A binder for this site on an anti-sigma factor antagonist from Thermodesulfobacteriota faces a mixed chemical problem. It has to cover a largely helical patch of nonpolar side chains while accommodating the arginines, lysines and glutamate around it. Every structure and every verdict on binding here is computed, not measured.

The target sequence is: MDITCTLSNNRALVGLSGRMDAVTAPAFEQHCESLITQGTTAVIADMSGLEYISSAGLRSILSSAKKLRTAGGNLSFCGMTGMVDEVFRVSGFFKMFRVFATKDEALAE

The starting binder, an 83-residue minibinder that meets the target with helices 1 and 3, is: MDEDREEKLDIILEALEYVVALIIDQRIRGKGSSRVIKALAILLDKLEKISKEVEDDEDLKEFVKAIMETIKEIMEELKKKDQ

This is the structural model for those sequences.
């Protein structure tokens, strides 16, 4: 899984591509922890490049969201497609998190 | 308490992976709604029991509530499709 990051004001747009599973999910958690240490607590995860997410990936999202919330920020998402969109829907994540169709819409907040 | 919380979360997430696989398969094949509805009803019953066990864990309680609401919606959608 590749992670990209663009910082603007107090927000990070974190691009995820490939697969988020038990092997790769810790990298996302570590990236969010690093952002908090740097003073960035509002994170938008761009899911448009993500092809697969496992239960370990969902666990990592829940953990990261809690850490960001505890630090005074939040975790939101954009660009959901395919199988990942279905996993988010069934898991109830659309009821728990702000999810935007595009990164431009997420950034307009 | 942390170990118990993680075990409950594992049970929920593994069940979600199973149910997601069934729903995706039903979408592709265009049939099997009754089997998916039965699996969702079993998961809903388990979540109701877990919900009582995690009343003091606000984050996990919120997650369980969100799943249960979504599962009920999907079951209604699938029942309409069988009409």
């Amino acid at each position: 899984m590749d992670i990209t990051c663009t910082l603007s004001n107090n927000r990070a747009l974190v691009g995820l591509s490939g697969r988020m599973d038990a092997v790769t999910a810790p990298a996302f958690e570590q990236h969010c922890e690093s952002l908090i240490t740097q003073g960035t607590t509002a994170v938008i995860a761009d899911m448009s490049g993500l092809e697969y997410i496992s239960s370990a990936g969902l666990r990592s999202i829940l953990s990261s969201a809690k850490k960001l919330r505890t630090a005074g920020g939040n975790l939101s998402f954009c660009g959901m497609t395919g199988m990942v969109d279905e996993v988010f829907r069934v898991s109830g994540f659309f009821k728990m998190f702000r999810v935007f169709a595009t990164k431009d819409e997420a950034l307009a907040e | 308490m942390d170990e118990d919380r993680e075990e409950k979360l594992d049970i929920i997430l593994e069940a979600l992976e199973y149910v997601v696989a069934l729903i995706i398969d039903q979408r592709i094949r265009g049939k099997g709604s009754s089997r998916v509805i039965k699996a969702l009803a079993i998961l809903l019953d388990k979540l109701e029991k877990i919900s009582k066990e995690v009343e003091d864990d606000e984050d996990l309680k919120e997650f369980v509530k969100a799943i249960m609401e979504t599962i009920k919606e999907i079951m209604e959608e699938l029942k309409k499709k069988d009409q």

Binder Val20, in helix 1, rests against target Val87 and Val90. Is V20L predicted to be enhancing, neutral or detrimental for affinity? Enhancing, and the variant becomes the running best. Leucine meets the same two valines, and its longer side chain probably fills this nonpolar spot better, although binder Leu13 and Ile74 give up some contacts.

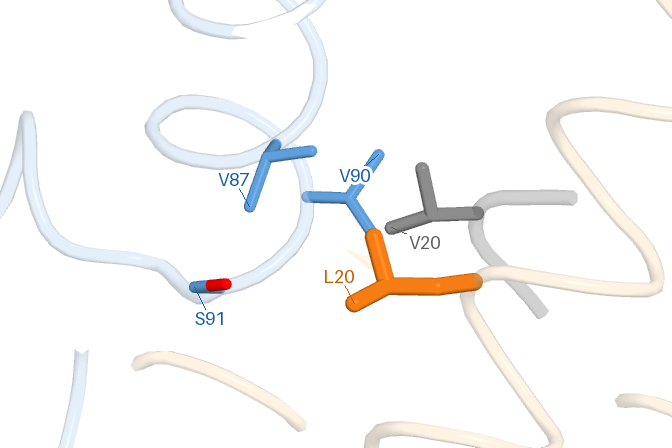
V20L beside target Val87, Val90 and Ser91, with the old side chain gray, the new one orange and target residues blue. Throughout, dashed lines are the polar contacts of just the one model drawn; the text counts only contacts that most of the models share.

Binder Leu20 now covers those two valines. What is the expected binding outcome of L20P? Greatly diminished binding. Proline keeps Val87 but loses Val90, and binder Glu17 loses its hydrogen bond to target Ser55. Lacking a backbone NH, proline probably distorts the helix as well as covering less surface.

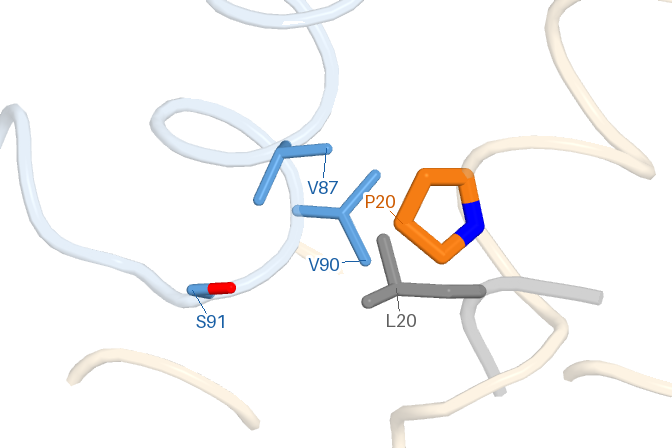
L20P with target Val87, Val90 and Ser91.

Binder Ile12, in helix 1, has no consistent contact with the target. Does I12M help, hurt or leave predicted binding alone? It hurts badly. Methionine makes no consistent contact either, so the interface offers no explanation; the binder's own packing may be disturbed.

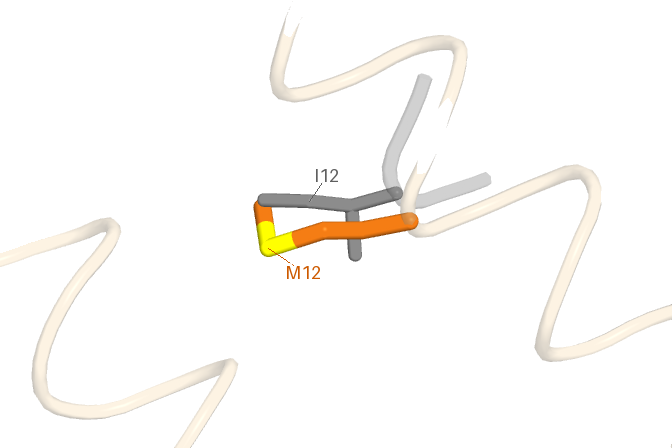
I12M, with no target residue near enough to draw.

Binder Leu13, in helix 1, lies against target Ser55 and Arg59. True or false: compared with the running best, L13E changes predicted binding very little. False; it deteriorates sharply. The variant cannot be placed reliably on the target. Even with an arginine nearby, burying a carboxylate probably costs too much.

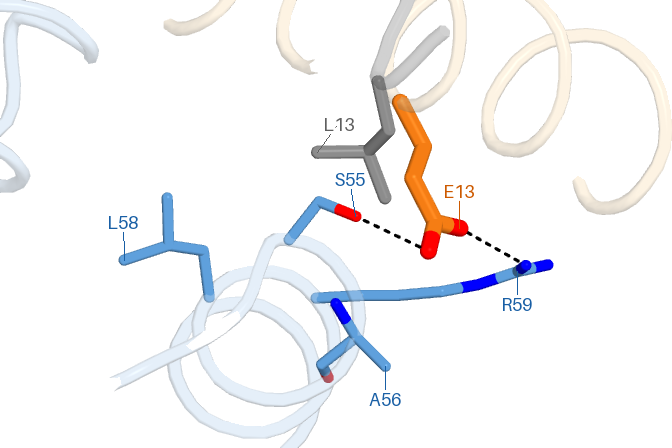
L13E with target Ser55, Ala56, Leu58 and Arg59.

Binder Arg27, in helix 1, lies against target Glu86 and forms a salt bridge with it. What happens to modelled binding with R27Y? It gets weaker. Tyrosine touches target Gly82 instead, which apparently does not make up for the lost charge pair.

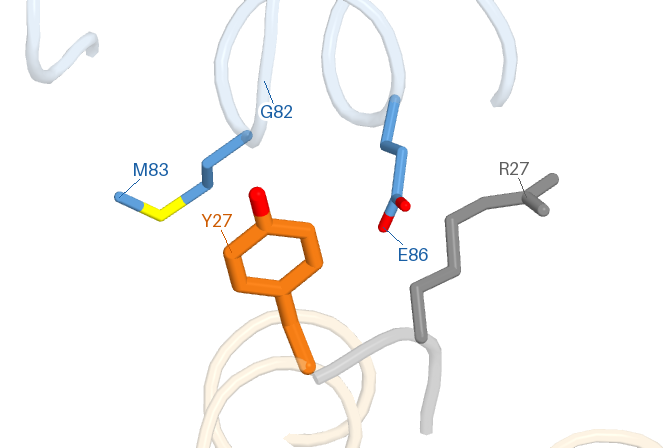
R27Y with target Gly82, Met83 and Glu86, the old binder laid onto the new pose.

Binder Val19, in helix 1, only grazes target Val90. Is the V19M variant predicted to strengthen or weaken binding? To weaken it. Methionine makes fuller contact with Val90, so the contacts alone do not explain the loss. A long, flexible side chain may fit poorly here.

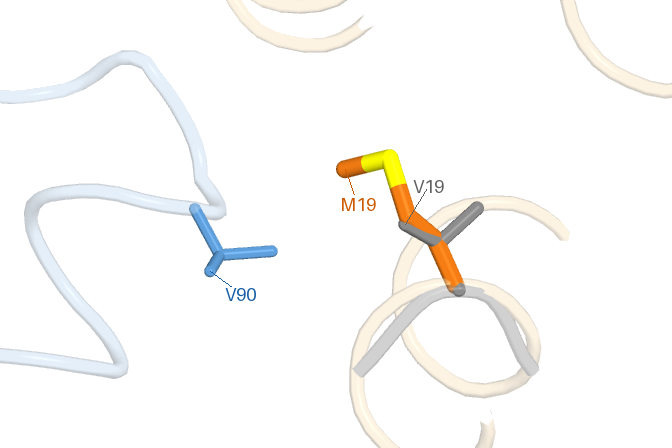
V19M with target Val90.

Binder Arg27 still pairs with target Glu86. Would the predicted effect of R27K be enhancing, neutral or detrimental? Neutral, so arginine stays. Lysine preserves both the contact and the salt bridge. Together with the tyrosine result, this suggests that positive charge is what counts.

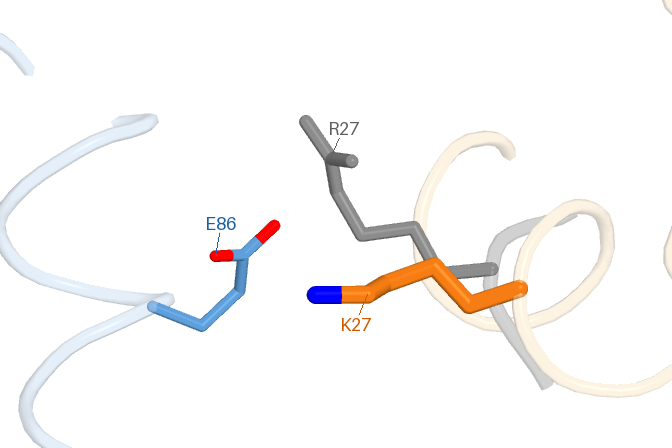
R27K with target Glu86.

Binder Glu17, in helix 1, hydrogen-bonds to target Ser55, while binder Thr70, in helix 3, touches target Val90. What binding outcome is expected from E17Q/T70F? Much poorer binding. No dependable bound arrangement emerges. Phenylalanine may crowd the interface, or glutamine may be a weaker partner for the serine, but the two effects cannot be separated.

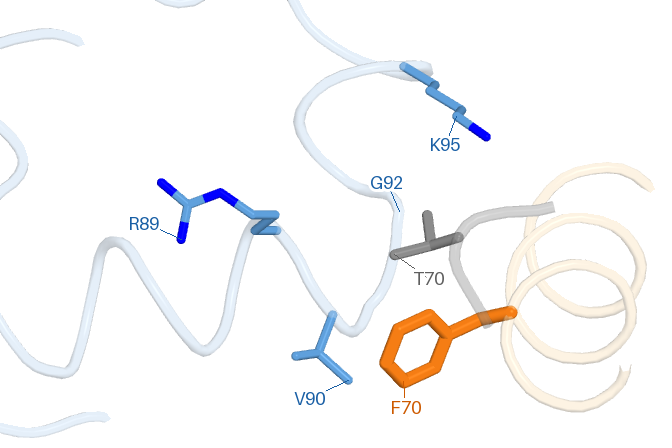
T70F with target Arg89, Val90, Gly92 and Lys95.

In helix 3, binder Asp59 forms salt bridges with target Lys66 and Arg69, and binder Glu69 leans on target Lys95. How does D59P/E69G rate in prediction: helpful, harmful or neutral? Very harmful. Pro59 has no lasting target contact, Gly69 only brushes Lys95, and binder Ala66 loses target Gly92 and Lys95. Proline and glycine can each destabilize a helix, so either or both may have unsettled this one.

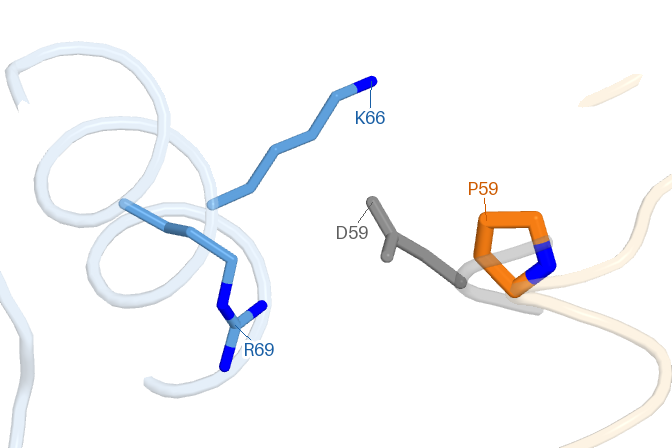
D59P with target Lys66 and Arg69.

In helix 1, binder Leu13 contacts target Ser55 and Arg59, and binder Leu16 contacts target Val90 and Ser91. True or false: L13T/L16I leaves predicted binding nearly unchanged. False; it deteriorates. Thr13 keeps both partners, while Ile16 keeps Ser91 and trades Val90 for Leu58. The smaller, more polar threonine may cover its site less well, though neither substitution is tested alone.

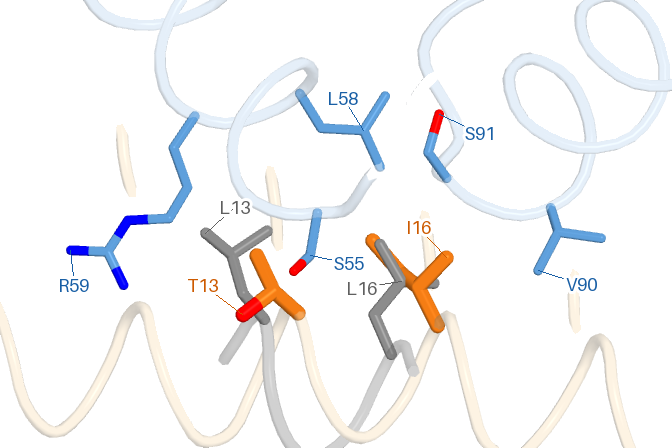
L13T/L16I with target Ser55, Leu58, Arg59, Val90 and Ser91.

Binder Ile67, in helix 3, sits against target Ser91. What does I67F do to predicted binding? It improves it, making this variant the running best, with Leu20 retained. Phenylalanine still meets Ser91, and binder Leu13, Val19 and Phe63 gain contacts with target Leu58, Val90 and Ser91, respectively. The larger ring plausibly tightens central packing enough to outweigh losses at the edges, including binder Asp59's salt bridge to target Lys66.

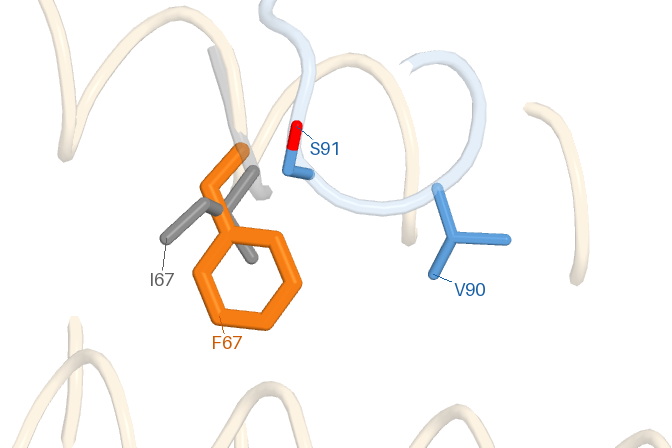
I67F with target Val90 and Ser91.

Binder Glu17 both touches and hydrogen-bonds to target Ser55. Is E17D predicted to strengthen or weaken binding? Neither; it stays about the same, and glutamate is kept. The shorter aspartate loses the packing contact but retains the hydrogen bond, which seems to suffice.

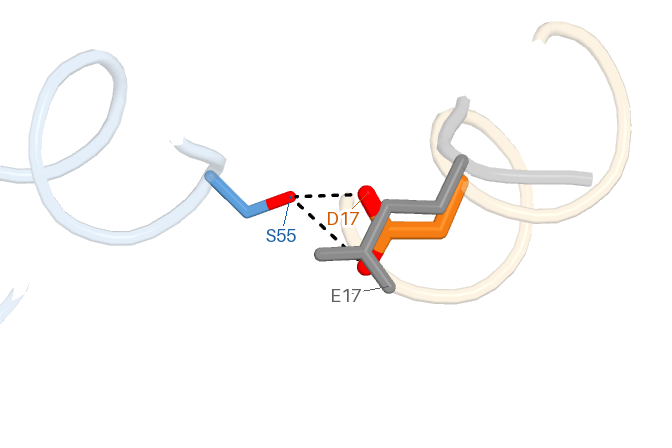
E17D with target Ser55.

In helix 3, binder Phe63 nestles among target Leu62, Ser91, Phe93 and Met96, and binder Ala66 faces target Gly92, Lys95 and Met96. Is F63H/A66P enhancing, neutral or detrimental for predicted affinity? Strongly detrimental. The complex can no longer be modelled with confidence. A polar ring in a greasy pocket and a proline within a helix are both plausible causes.

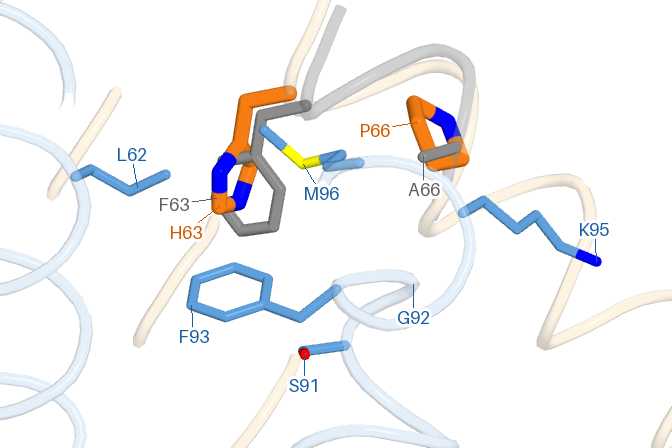
F63H/A66P with target Leu62, Ser91, Gly92, Phe93, Lys95 and Met96.

Binder Leu16 touches target Val90 and Ser91, and binder Val19 also meets Val90. What is the expected binding outcome of L16V/V19A? Improved binding, so both substitutions join the running best. Val16 retains only Ser91, and Ala19 hardly reaches Val90. Meanwhile, binder Leu20 and Ile24 pick up target Met83, and binder Asp59 regains its salt bridge to target Lys66. Smaller side chains may let helix 1 settle more favorably, but the credit belongs to the pair.

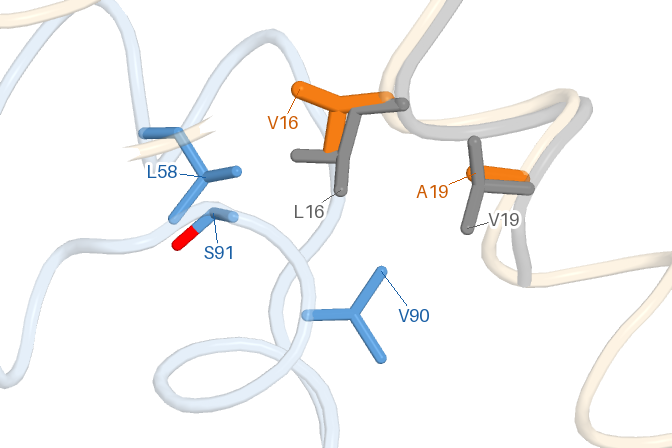
L16V/V19A with target Leu58, Val90 and Ser91.

In this running best, binder Glu17 still touches and hydrogen-bonds to target Ser55. Is E17D expected to help, hurt or be neutral here? Neutral, and it is not adopted. Aspartate again maintains the hydrogen bond, suggesting that either acid can serve.

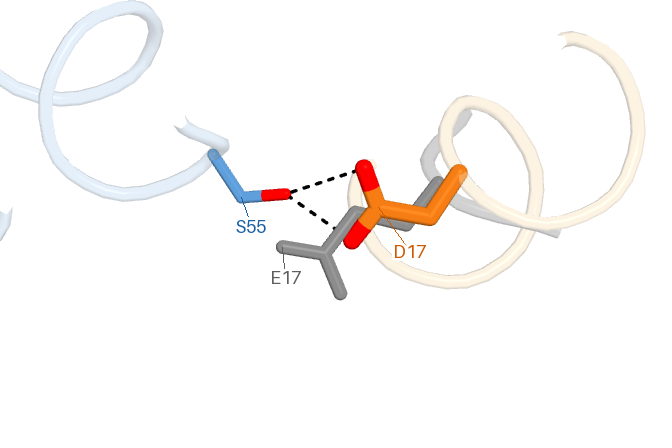
E17D with target Ser55.

Binder Arg27 bridges to target Glu86 and now also lies near the like-charged target Arg89. True or false: R27K changes predicted binding very little. True, and arginine remains. Lysine has the same attractive and repulsive neighbors, so the electrostatic balance probably barely shifts.

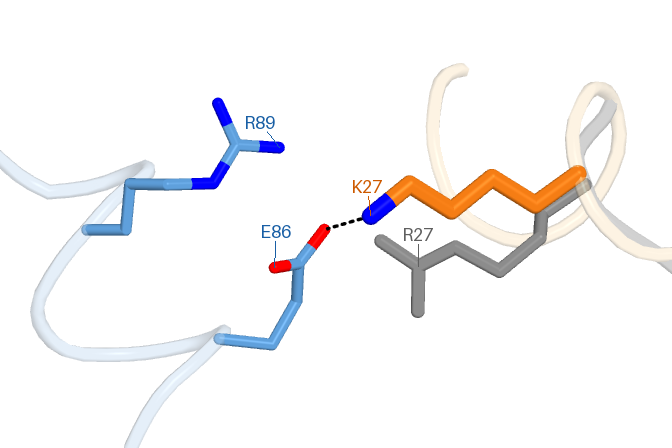
R27K with target Glu86 and Arg89.

Binder Phe63 is in contact with target Leu62, Phe93 and Met96. What happens to computed binding with F63I? It weakens. Isoleucine holds on to Leu62 and Met96 but loses Phe93. Being nonpolar is apparently not enough; the pocket seems to favor the reach of a phenyl ring.

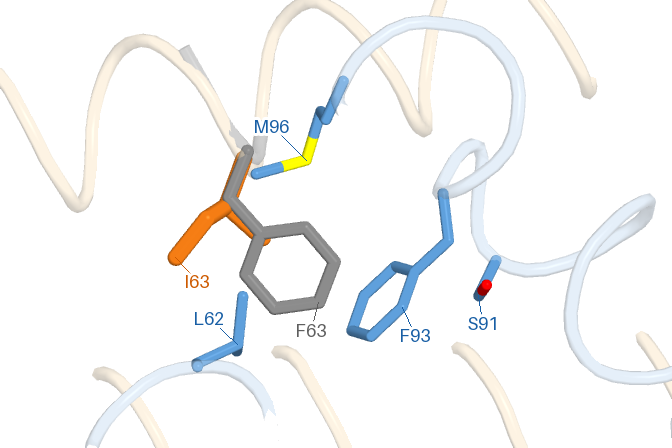
F63I with target Leu62, Ser91, Phe93 and Met96.

Binder Asp59 pairs with target Lys66 and Arg69. Is the D59S variant predicted to bind more strongly or more weakly? Neither, so aspartate stays. Serine gives up both salt bridges and only skims Lys66. These charge pairs therefore seem to add little, perhaps because water competes for them, and their loss alone is unlikely to explain the D59P/E69G result.

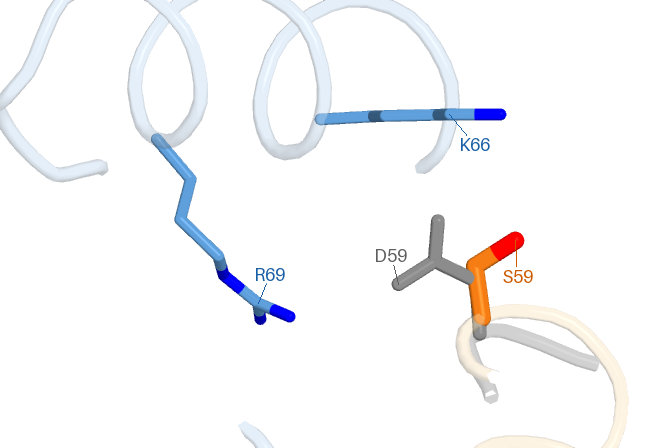
D59S with target Lys66 and Arg69.

The best design overall carries L16V/V19A/V20L/I67F. It has a confidently modelled interface and is predicted to bind far better than the starting binder.

Its sequence is: MDEDREEKLDIILEAVEYALALIIDQRIRGKGSSRVIKALAILLDKLEKISKEVEDDEDLKEFVKAFMETIKEIMEELKKKDQ

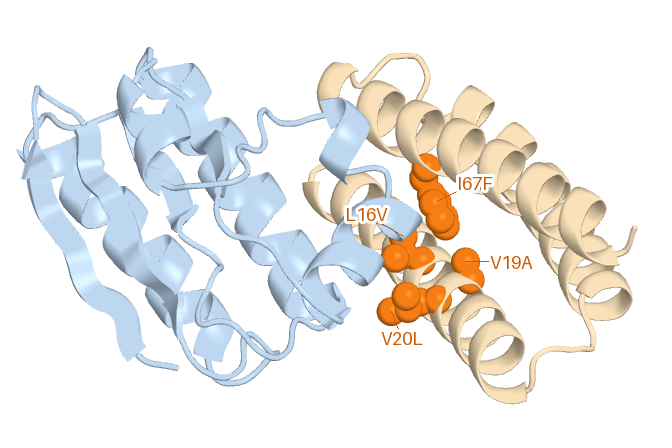
The whole final complex, with the target pale blue, the binder pale orange and side chains that differ from the start as orange spheres.

The predictions favor a closely fitted nonpolar center. On the binder, that means leucine at 20 against target Met83, Val87 and Val90, phenylalanine at 67 against Val90 and Ser91, and phenylalanine at 63 among Leu62, Phe93 and Met96. Binder position 13 does best with leucine, beside target Leu58 and Arg59. More bulk is not always favored: valine at binder position 16 and alanine at 19 do well together.

Around that center, the predictions favor arginine or lysine at binder position 27 for target Glu86, and accept either acid at 17 for target Ser55. Binder position 59 tolerates serine despite the lost salt bridges. They argue against charge at binder position 13, tyrosine at 27, isoleucine at 63, methionine at 12 or 19, and proline in the contacting helices. Glutamine at 17, histidine at 63, glycine at 69, phenylalanine at 70 and the prolines at 59 and 66 also call for caution, although each fares poorly only as part of a pair.